Designing a minibinder against an AMP-binding enzyme domain from Tuber

An aspartate sits between an isoleucine and a valine on one β-strand of this target, a negative charge in an otherwise nonpolar stretch. The target is an AMP-binding enzyme C-terminal domain-containing protein from Tuber, and the binder is a 64-residue miniprotein. Every structure and binding effect described here comes from computation rather than measurement.

Target sequence: MASPTSTAATPLLPASELEAKHYYHGLPSRPVLVARTGKDTWKLPTGPWAYLRDKELRPVGDHLLKEVWDNHLIAPILNILKSKEVKWTSIDVVRIGFADESVAPVVVWIGVKPDTLSREDGFAVANECKQLLVAKKIHDVEVEIRESIVTRLVKITS

Starting binder: MKEFYAPYADKDFVSFVISYLKKKGKTDEEIQAYLEKLSAEAEKNPGKPIKVFDDGNISSQIVE

Modelled complex:
């Protein structure tokens, strides 16, 4: 028996690069993911129906996070971003999930200027923010960081 | 009116706001006025949270 392929090829693109590019498929700008605290493993779709499912944003609605955000979380989060010199552009509390599913998780969604935050530094920042959520007993909210531009005039066609 | 302008806004978040308000039956003029209201609130207190929709979505954005 020939030996197992000890030369198993490294993927043509690293899995993390594929995830960064495709995680937000379906959003208008297709923003690049920098880092996230979710524990699920992202996988490129395979098989006879291999296609990327669309992500979409939804209102938060009822959630415990809304009781503590204004007075207990936003300021410490901003302090983390400042201390790590993150060039953030936006911070949103929003549900982000697949358009074909009825449930979407609540996310603290941080935008940063393109090319200003590495994946490693982004992961550290996101985890520090997650620890603040956990300290307030919020375990079902993840932190996601993506590249984003906030400009004076944003043209949106509908 | 097919185009909306939202000062100081992330494109994906603003697209979501527009889509939600259209689903709620708002006119283009009402949506544009709401986007301008959000931008004005963001300018008052840069980096401070603002409420979006009655259900309390939260956005904070850098204002030049």
């Amino acid at each position: 028996m020939a030996s197992p392929t000890s030369t198993a090829a490294t993927p043509l693109l690293p899995a993390s690069e594929l995830e960064a590019k495709h995680y937000y498929h379906g959003l208008p700008s297709r923003p690049v993911l920098v880092a996230r605290t979710g524990k699920d493993t992202w996988k490129l779709p395979t098989g006879p129906w291999a296609y990327l499912r669309d992500k979409e944003l939804r209102p938060v609605g009822d959630h415990l996070l809304k009781e503590v955000w204004d007075n207990h979380l936003i300021a410490p989060i901003l302090n983390i971003l400042k201390s790590k010199e993150v060039k953030w552009t936006s911070i949103d509390v929003v549900r982000i999930g697949f358009a074909d599913e009825s449930v979407a998780p609540v996310v603290v969604w941080i935008g940063v200027k393109p090319d200003t935050l590495s994946r490693e530094d982004g992961f550290a920042v996101a985890n520090e923010c997650k620890q603040l959520l956990v300290a307030k007993k919020i375990h079902d909210v993840e932190v996601e960081i993506r590249e984003s531009i906030v400009t004076r005039l944003v043209k949106i066609t509908s | 009116m097919k185009e909306f302008y939202a000062p100081y806004a992330d494109k994906d978040f603003v697209s979501f706001v527009i889509s939600y308000l259209k689903k709620k039956g708002k006119t283009d003029e009402e949506i544009q006025a709401y986007l301008e209201k959000l931008s004005a609130e963001a300018e008052k207190n840069p980096g401070k949270p603002i409420k979006v929709f009655d259900d309390g979505n939260i956005s904070s954005q850098i204002v030049e």

That aspartate is the target's Asp92. In the starting model, the binder's first strand pairs with target residues Val154 to Ser158, and its first helix lies across target Pro28, Ser29 and Leu57 to Pro59. All mutations are in the binder. Each variant is built on the running best, which at first is the starting design.

Variant 1. Asp12→Ile/Lys22→Thr/Gln61→Ser is set against the running best, and its predicted binding is inferior. Binder Asp12 hydrogen-bonds to target Ser29, including its backbone. Isoleucine can pack against target Pro28, Pro31 and Trp109, but its side chain cannot make those bonds. Binder Thr22 also gives up the lysine's hydrogen bond to target Ser158, while position 61 makes only faint contact either way. The lost polar contacts are a plausible cause, and the starting design stays.

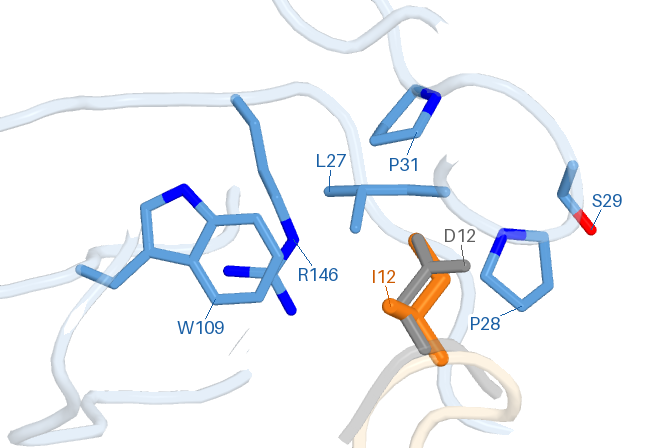
Asp12→Ile, with the old side chain in gray, the new one in orange, and target residues including Pro28, Ser29, Pro31 and Trp109 in blue. Dashes in these pictures mark polar contacts in a single prediction; a bond that most other predictions lack is treated as absent in the text.

Variant 2. With Ala9→Asn/Lys11→Gln, binding is expected to stay level with the running best. Binder position 9 bonds to target Thr151 through its backbone, which asparagine does as readily as alanine. Binder Gln11 stays against target Pro28 and trades Ile156 for Ser29 and Val154, apparently an even exchange. Neither mutation is kept.

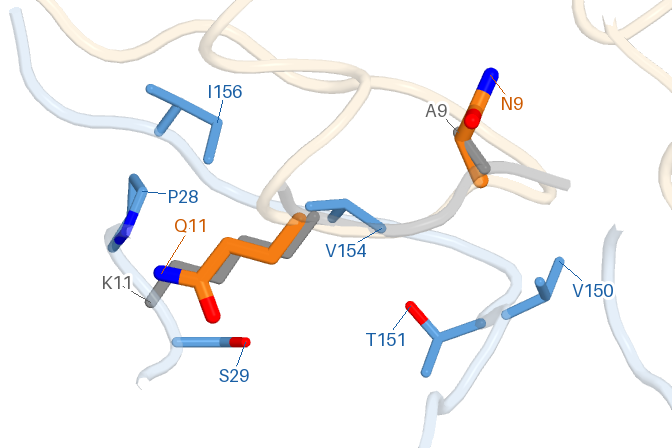
Lys11→Gln and Ala9→Asn near target Pro28, Ser29, Thr151, Val154 and Ile156.

Variant 3. For Tyr8→Leu/Lys51→Leu, the predicted binding is about unchanged relative to the running best. Binder Tyr8 makes backbone bonds to target Thr151 and Arg152 and leans on the arginine, whereas leucine only packs against target Val150. Binder Leu51 loses the lysine's salt bridge to target Asp70. The contacts do not explain why these losses cost so little. The starting design remains.

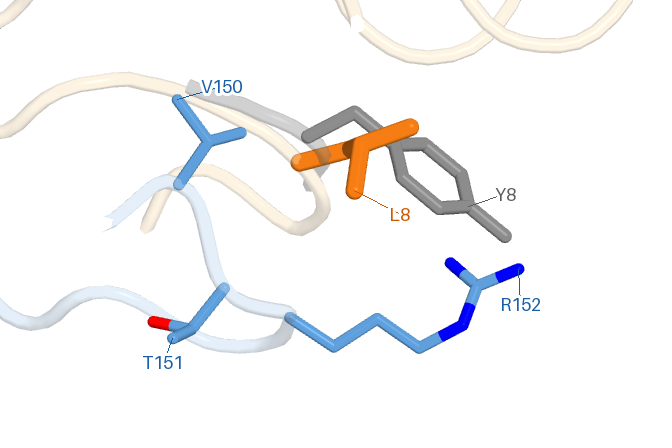
Tyr8→Leu beside target Val150, Thr151 and Arg152.

Variant 4. Versus the running best, Ala6→Met/Val14→Met is predicted to be about an equally good binder. Binder Met6 lacks the alanine's backbone bond to target Val154, Met14 leaves the valine's spot on target Ile156, and binder Tyr8 loses its backbone bonds. Again the level outcome is not evident from the contacts, and nothing is carried forward.

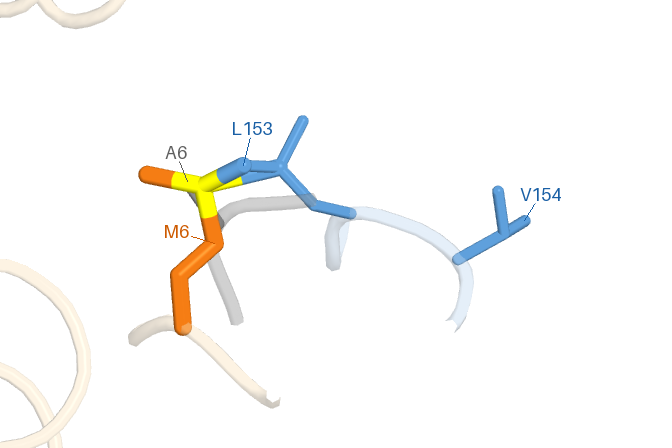
Ala6→Met next to target Leu153 and Val154.

Variant 5. Lys11→Glu/Glu64→Gln is set against the running best, and its modelled binding is superior. At the binder's C-terminus, Glu64 only grazes target Arg152, but Gln64 packs on target Trp88 and forms a backbone bond with Thr89. Binder Asn57 and Ile58 gain contacts too. Binder Glu11 touches the same target residues as Gln11 in variant 2, which hints that the anchored tail matters more, although the charge reversal at 11 could contribute. This becomes the running best.

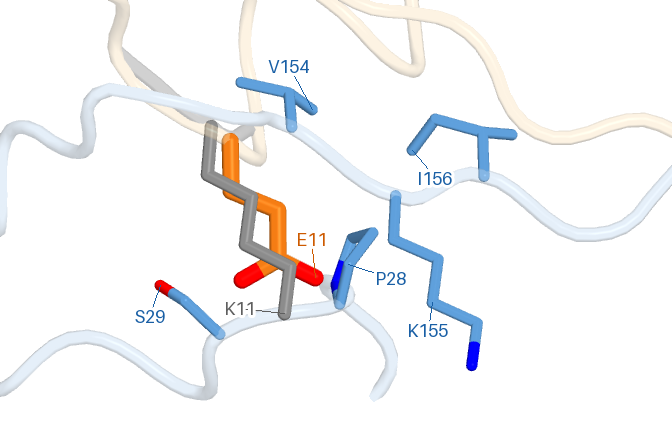
Lys11→Glu among target Pro28, Ser29, Val154, Lys155 and Ile156.

Variant 6. Once Phe16→Arg/Ile58→Asp is introduced, binding is expected to fall far below the running best. Binder Phe16 covers target Leu57, Arg58, Pro59 and Val94. Arginine gains a salt bridge to target Asp92 but lets go of Arg58 and Pro59. Binder Ile58 packs on target Val60, Leu65, Lys66 and Val93, while aspartate hardly reaches the surface. One salt bridge may be poor payment for disturbing both patches, though their shares cannot be separated. Both mutations are dropped.

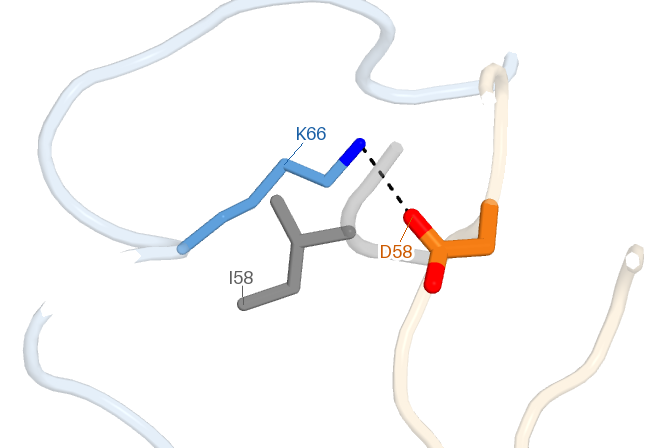
Ile58→Asp near target Lys66, with the old binder laid onto the new pose.

Variant 7. For Ala6→Leu/Pro49→Glu/Gln61→Arg, the prediction is improved binding relative to the running best. Binder Gln61 hydrogen-bonds to target Asp92, and arginine turns this into a salt bridge with added packing. That is the likeliest source of the gain, since binder Leu6 makes only light contact, and Glu49 keeps the proline's contact with target Ile74 while bringing a like charge near Asp70. None is tested alone, and all three enter the running best.

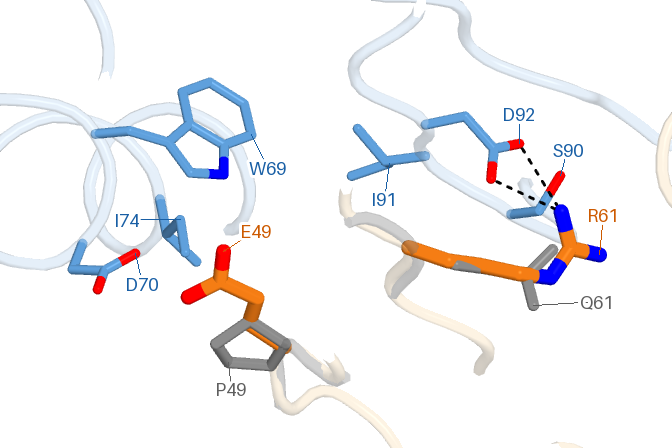
Gln61→Arg and Pro49→Glu with target Asp70, Ile74, Ile91 and Asp92.

Variant 8. Versus the running best, Pro7→Phe/Ile58→Glu is predicted to be the stronger binder. Where binder Pro7 only brushes the target, phenylalanine packs on target Arg152 and Leu153, and binder Lys2 and Phe4 regain backbone bonds to target Ser158 and Ile156. Binder Glu58 gives up the isoleucine's packing but pairs its backbone with target Val60 as well as Gly61. Better backbone pairing may underlie the gain, and position 58 evidently can accept an acid. Both mutations are carried forward.

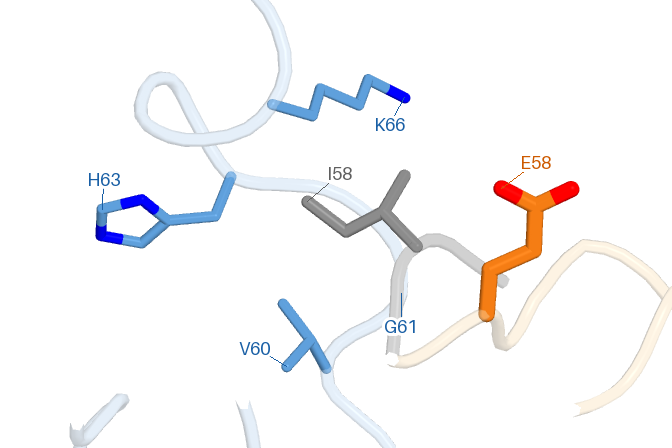
Ile58→Glu beside target Val60, Gly61, His63 and Lys66.

Variant 9. Phe16→Ile/Ser59→Tyr/Val63→Leu is set against the running best, and its computed binding is inferior. Binder Ile16 holds target Leu57 and Arg58 but, like the earlier arginine, misses Pro59. Binder Tyr59 swaps the serine's bond to the backbone of target Val60 for contacts with Asp92 and Val94, and binder Glu58 loses its bond to target Gly61. Binder Leu63 adds packing on target Ser90. A looser hold on the target's Pro59 to Gly61 loop may outweigh these additions. The variant is set aside.

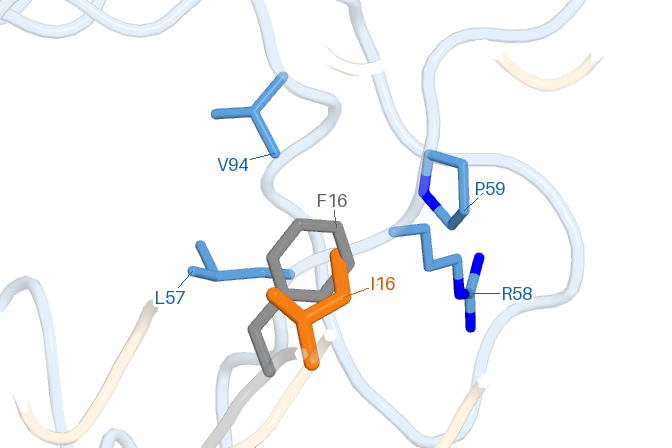
Phe16→Ile facing target Leu57, Arg58, Pro59 and Val94.

Variant 10. With Asp10→Asn/Arg61→Glu, binding is expected to decrease relative to the running best. Binder Asp10 forms a salt bridge with target Arg146 and a hydrogen bond with Ser148, whereas neutral asparagine offers only hydrogen bonds, to Arg146 and Asp92. Binder Glu61 replaces the attraction to target Asp92 with a like charge. Both changes spoil a charge pair, which probably hurts, and the binder's first strand loses bonds as well. Neither is kept.

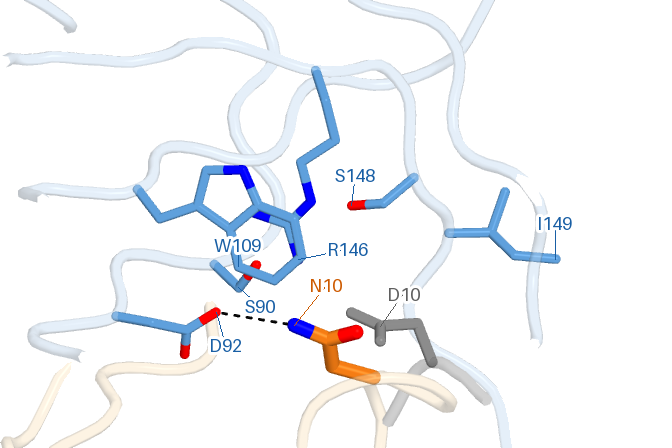
Asp10→Asn near target Asp92, Trp109, Arg146 and Ser148.

Variant 11. For Lys2→Arg/Phe4→Pro/Ile62→Leu, predicted binding is weakened relative to the running best. Binder Arg2 and Pro4 lose steady contact, including the backbone bonds to target Ser158 and Ile156, and binder Glu3 and Leu6 lose their bonds too. Proline has no backbone NH and fits poorly in a paired strand, so it is the natural suspect. Binder Leu62 keeps the isoleucine's contacts with target Ile74, Trp88 and Ile91. The running best stands.

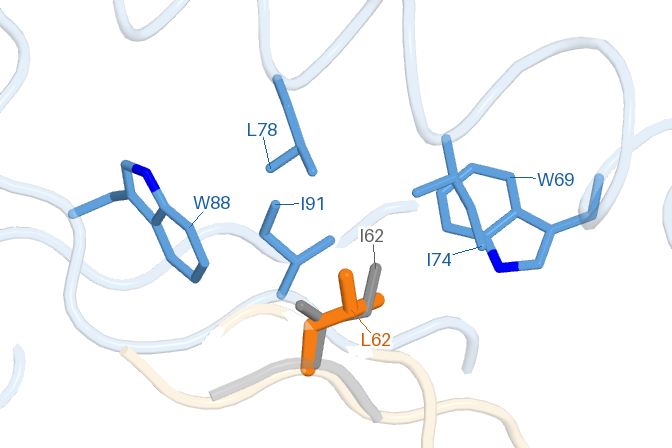
Ile62→Leu among target Trp69, Ile74, Leu78, Trp88 and Ile91.

Variant 12. Versus the running best, Arg61→Asn/Ile62→Tyr/Gln64→Tyr is predicted to be the weaker binder. Both binder tyrosines keep the existing backbone bonds and add packing, Tyr62 on target Leu78 and Tyr64 on target Thr89. Binder Asn61, however, reduces the salt bridge with target Asp92 to a hydrogen bond. That fits the importance of charge suggested by variants 7 and 10, although the bulky rings could also be at fault. The mutations are discarded.

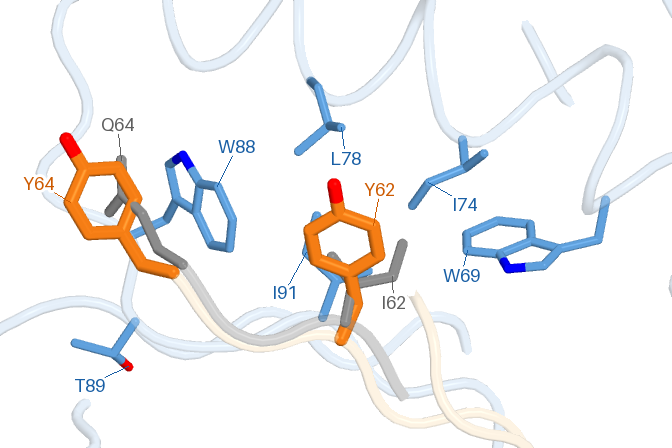
Ile62→Tyr and Gln64→Tyr with target Ile74, Leu78, Trp88, Thr89 and Ile91.

Variant 13. Glu49→Gln/Ile62→His/Gln64→Asp is set against the running best, and its predicted binding is inferior. Binder Gln49 relieves the like-charge contact and hydrogen-bonds to target Trp69 and Asp70. But the more polar His62 leaves target Ile74 and Ile91, and its backbone pairs with Thr89 instead of Ile91. Binder Asp64 makes no lasting contact, and Glu58 loses both backbone bonds. The binder's last strand seems to slip out of register, which could mask any benefit at 49. None of this is kept.

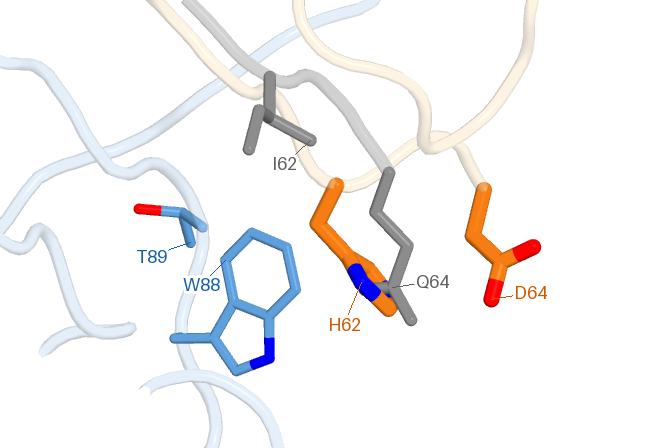
Ile62→His and Gln64→Asp near target Trp88 and Thr89, with the old binder laid onto the new pose.

Variant 14. Once Glu49→Asp/Val63→Ile is considered, binding is expected to decrease relative to the running best. Binder Asp49, like the glutamate, packs on target Ile74 and sits close to Asp70. Binder Ile63 reaches target Val150, where valine only skims Trp88 to Ser90. Binder Ser60 loses its hydrogen bond to target Trp69, but otherwise the contacts offer little explanation. The running best is retained.

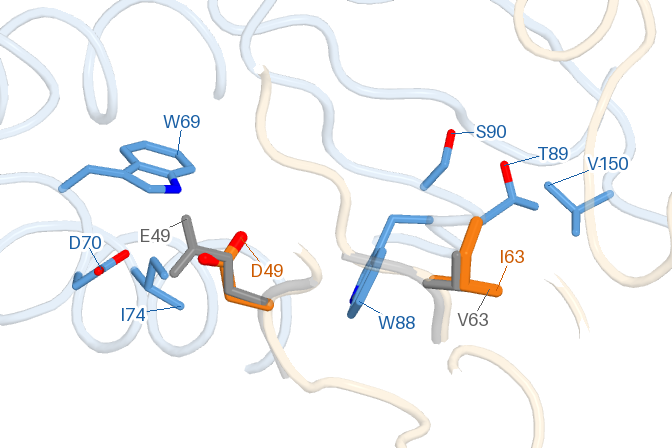
Glu49→Asp and Val63→Ile with target Trp69, Asp70, Ile74, Trp88 and Val150.

Variant 15. For Lys2→Gln/Ser60→Lys, the prediction is binding about unchanged relative to the running best. Both binder positions keep their backbone bonds, to target Ser158 and Val93 respectively. Binder Lys60 exchanges the serine's hydrogen bond to target Trp69 for packing on that ring and a salt bridge with Asp70. As in variant 3, a salt bridge to Asp70 seems to count for little. Neither mutation is adopted.

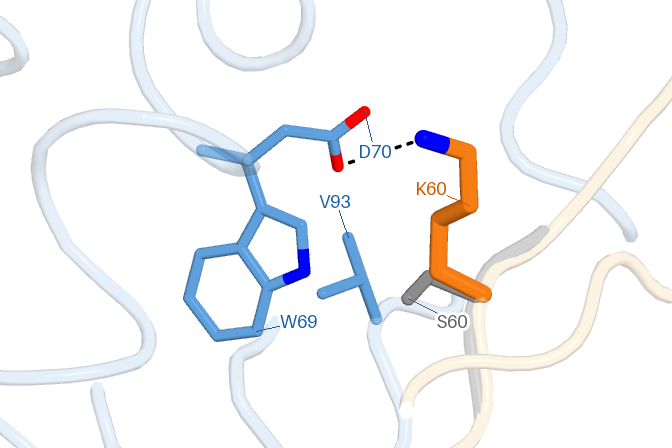
Ser60→Lys beside target Trp69, Asp70 and Val93.

Variant 16. Versus the running best, Phe4→Tyr/Phe16→Leu is predicted to be the weaker binder. Binder Tyr4 loses the backbone bond to target Ile156 and the packing on Ser158, and binder Glu3 loses its salt bridge to target Lys155. Binder Leu16 still touches target Leu57, Arg58 and Pro59. The loosened first strand is the more visible damage, though leucine may also cover its patch less fully than a ring. Both are dropped.

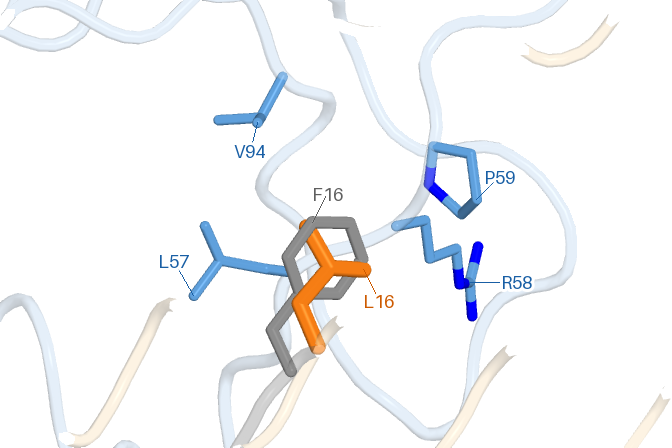
Phe16→Leu facing target Leu57, Arg58, Pro59 and Val94.

The best design overall is variant 8, which carries Ala6→Leu/Pro7→Phe/Lys11→Glu/Pro49→Glu/Ile58→Glu/Gln61→Arg/Glu64→Gln. It is predicted to bind far better than the starting design, with a confidently modelled interface.

Final binder: MKEFYLFYADEDFVSFVISYLKKKGKTDEEIQAYLEKLSAEAEKNPGKEIKVFDDGNESSRIVQ

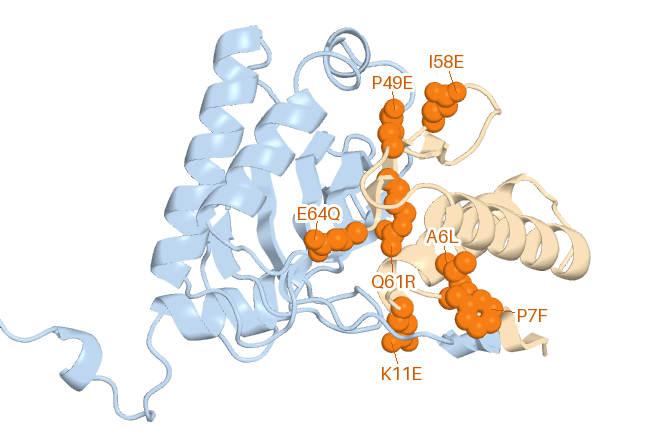
The whole final complex, with the target in pale blue, the binder in pale orange, and side chains that differ from the start as orange spheres.

The predictions favor a binder that pairs its backbone with the target in two regions. Binder positions 2 to 8 run along target Thr151 to Ser158, and positions 58 to 64 bond to target Val60, Gly61, Val93, Ile91 and Thr89. Because every variant combines mutations, the side-chain preferences that follow are inferences.

For packing, the predictions favor phenylalanine at binder positions 4, 7 and 16, facing target Ser158, Arg152 and Leu153, and Leu57 to Pro59 respectively. They also favor an aliphatic residue such as isoleucine at 62, against target Ile74, Trp88 and Ile91, and glutamine at 64 on Trp88. For polar contacts, they favor arginine at binder 61 opposite target Asp92, aspartate at 10 opposite Arg146, and aspartate at 12 bonding to Ser29. They argue against proline in the first strand, an acid at 61, a charge at 16, histidine at 62, and extra side-chain contacts that come at the expense of backbone pairing.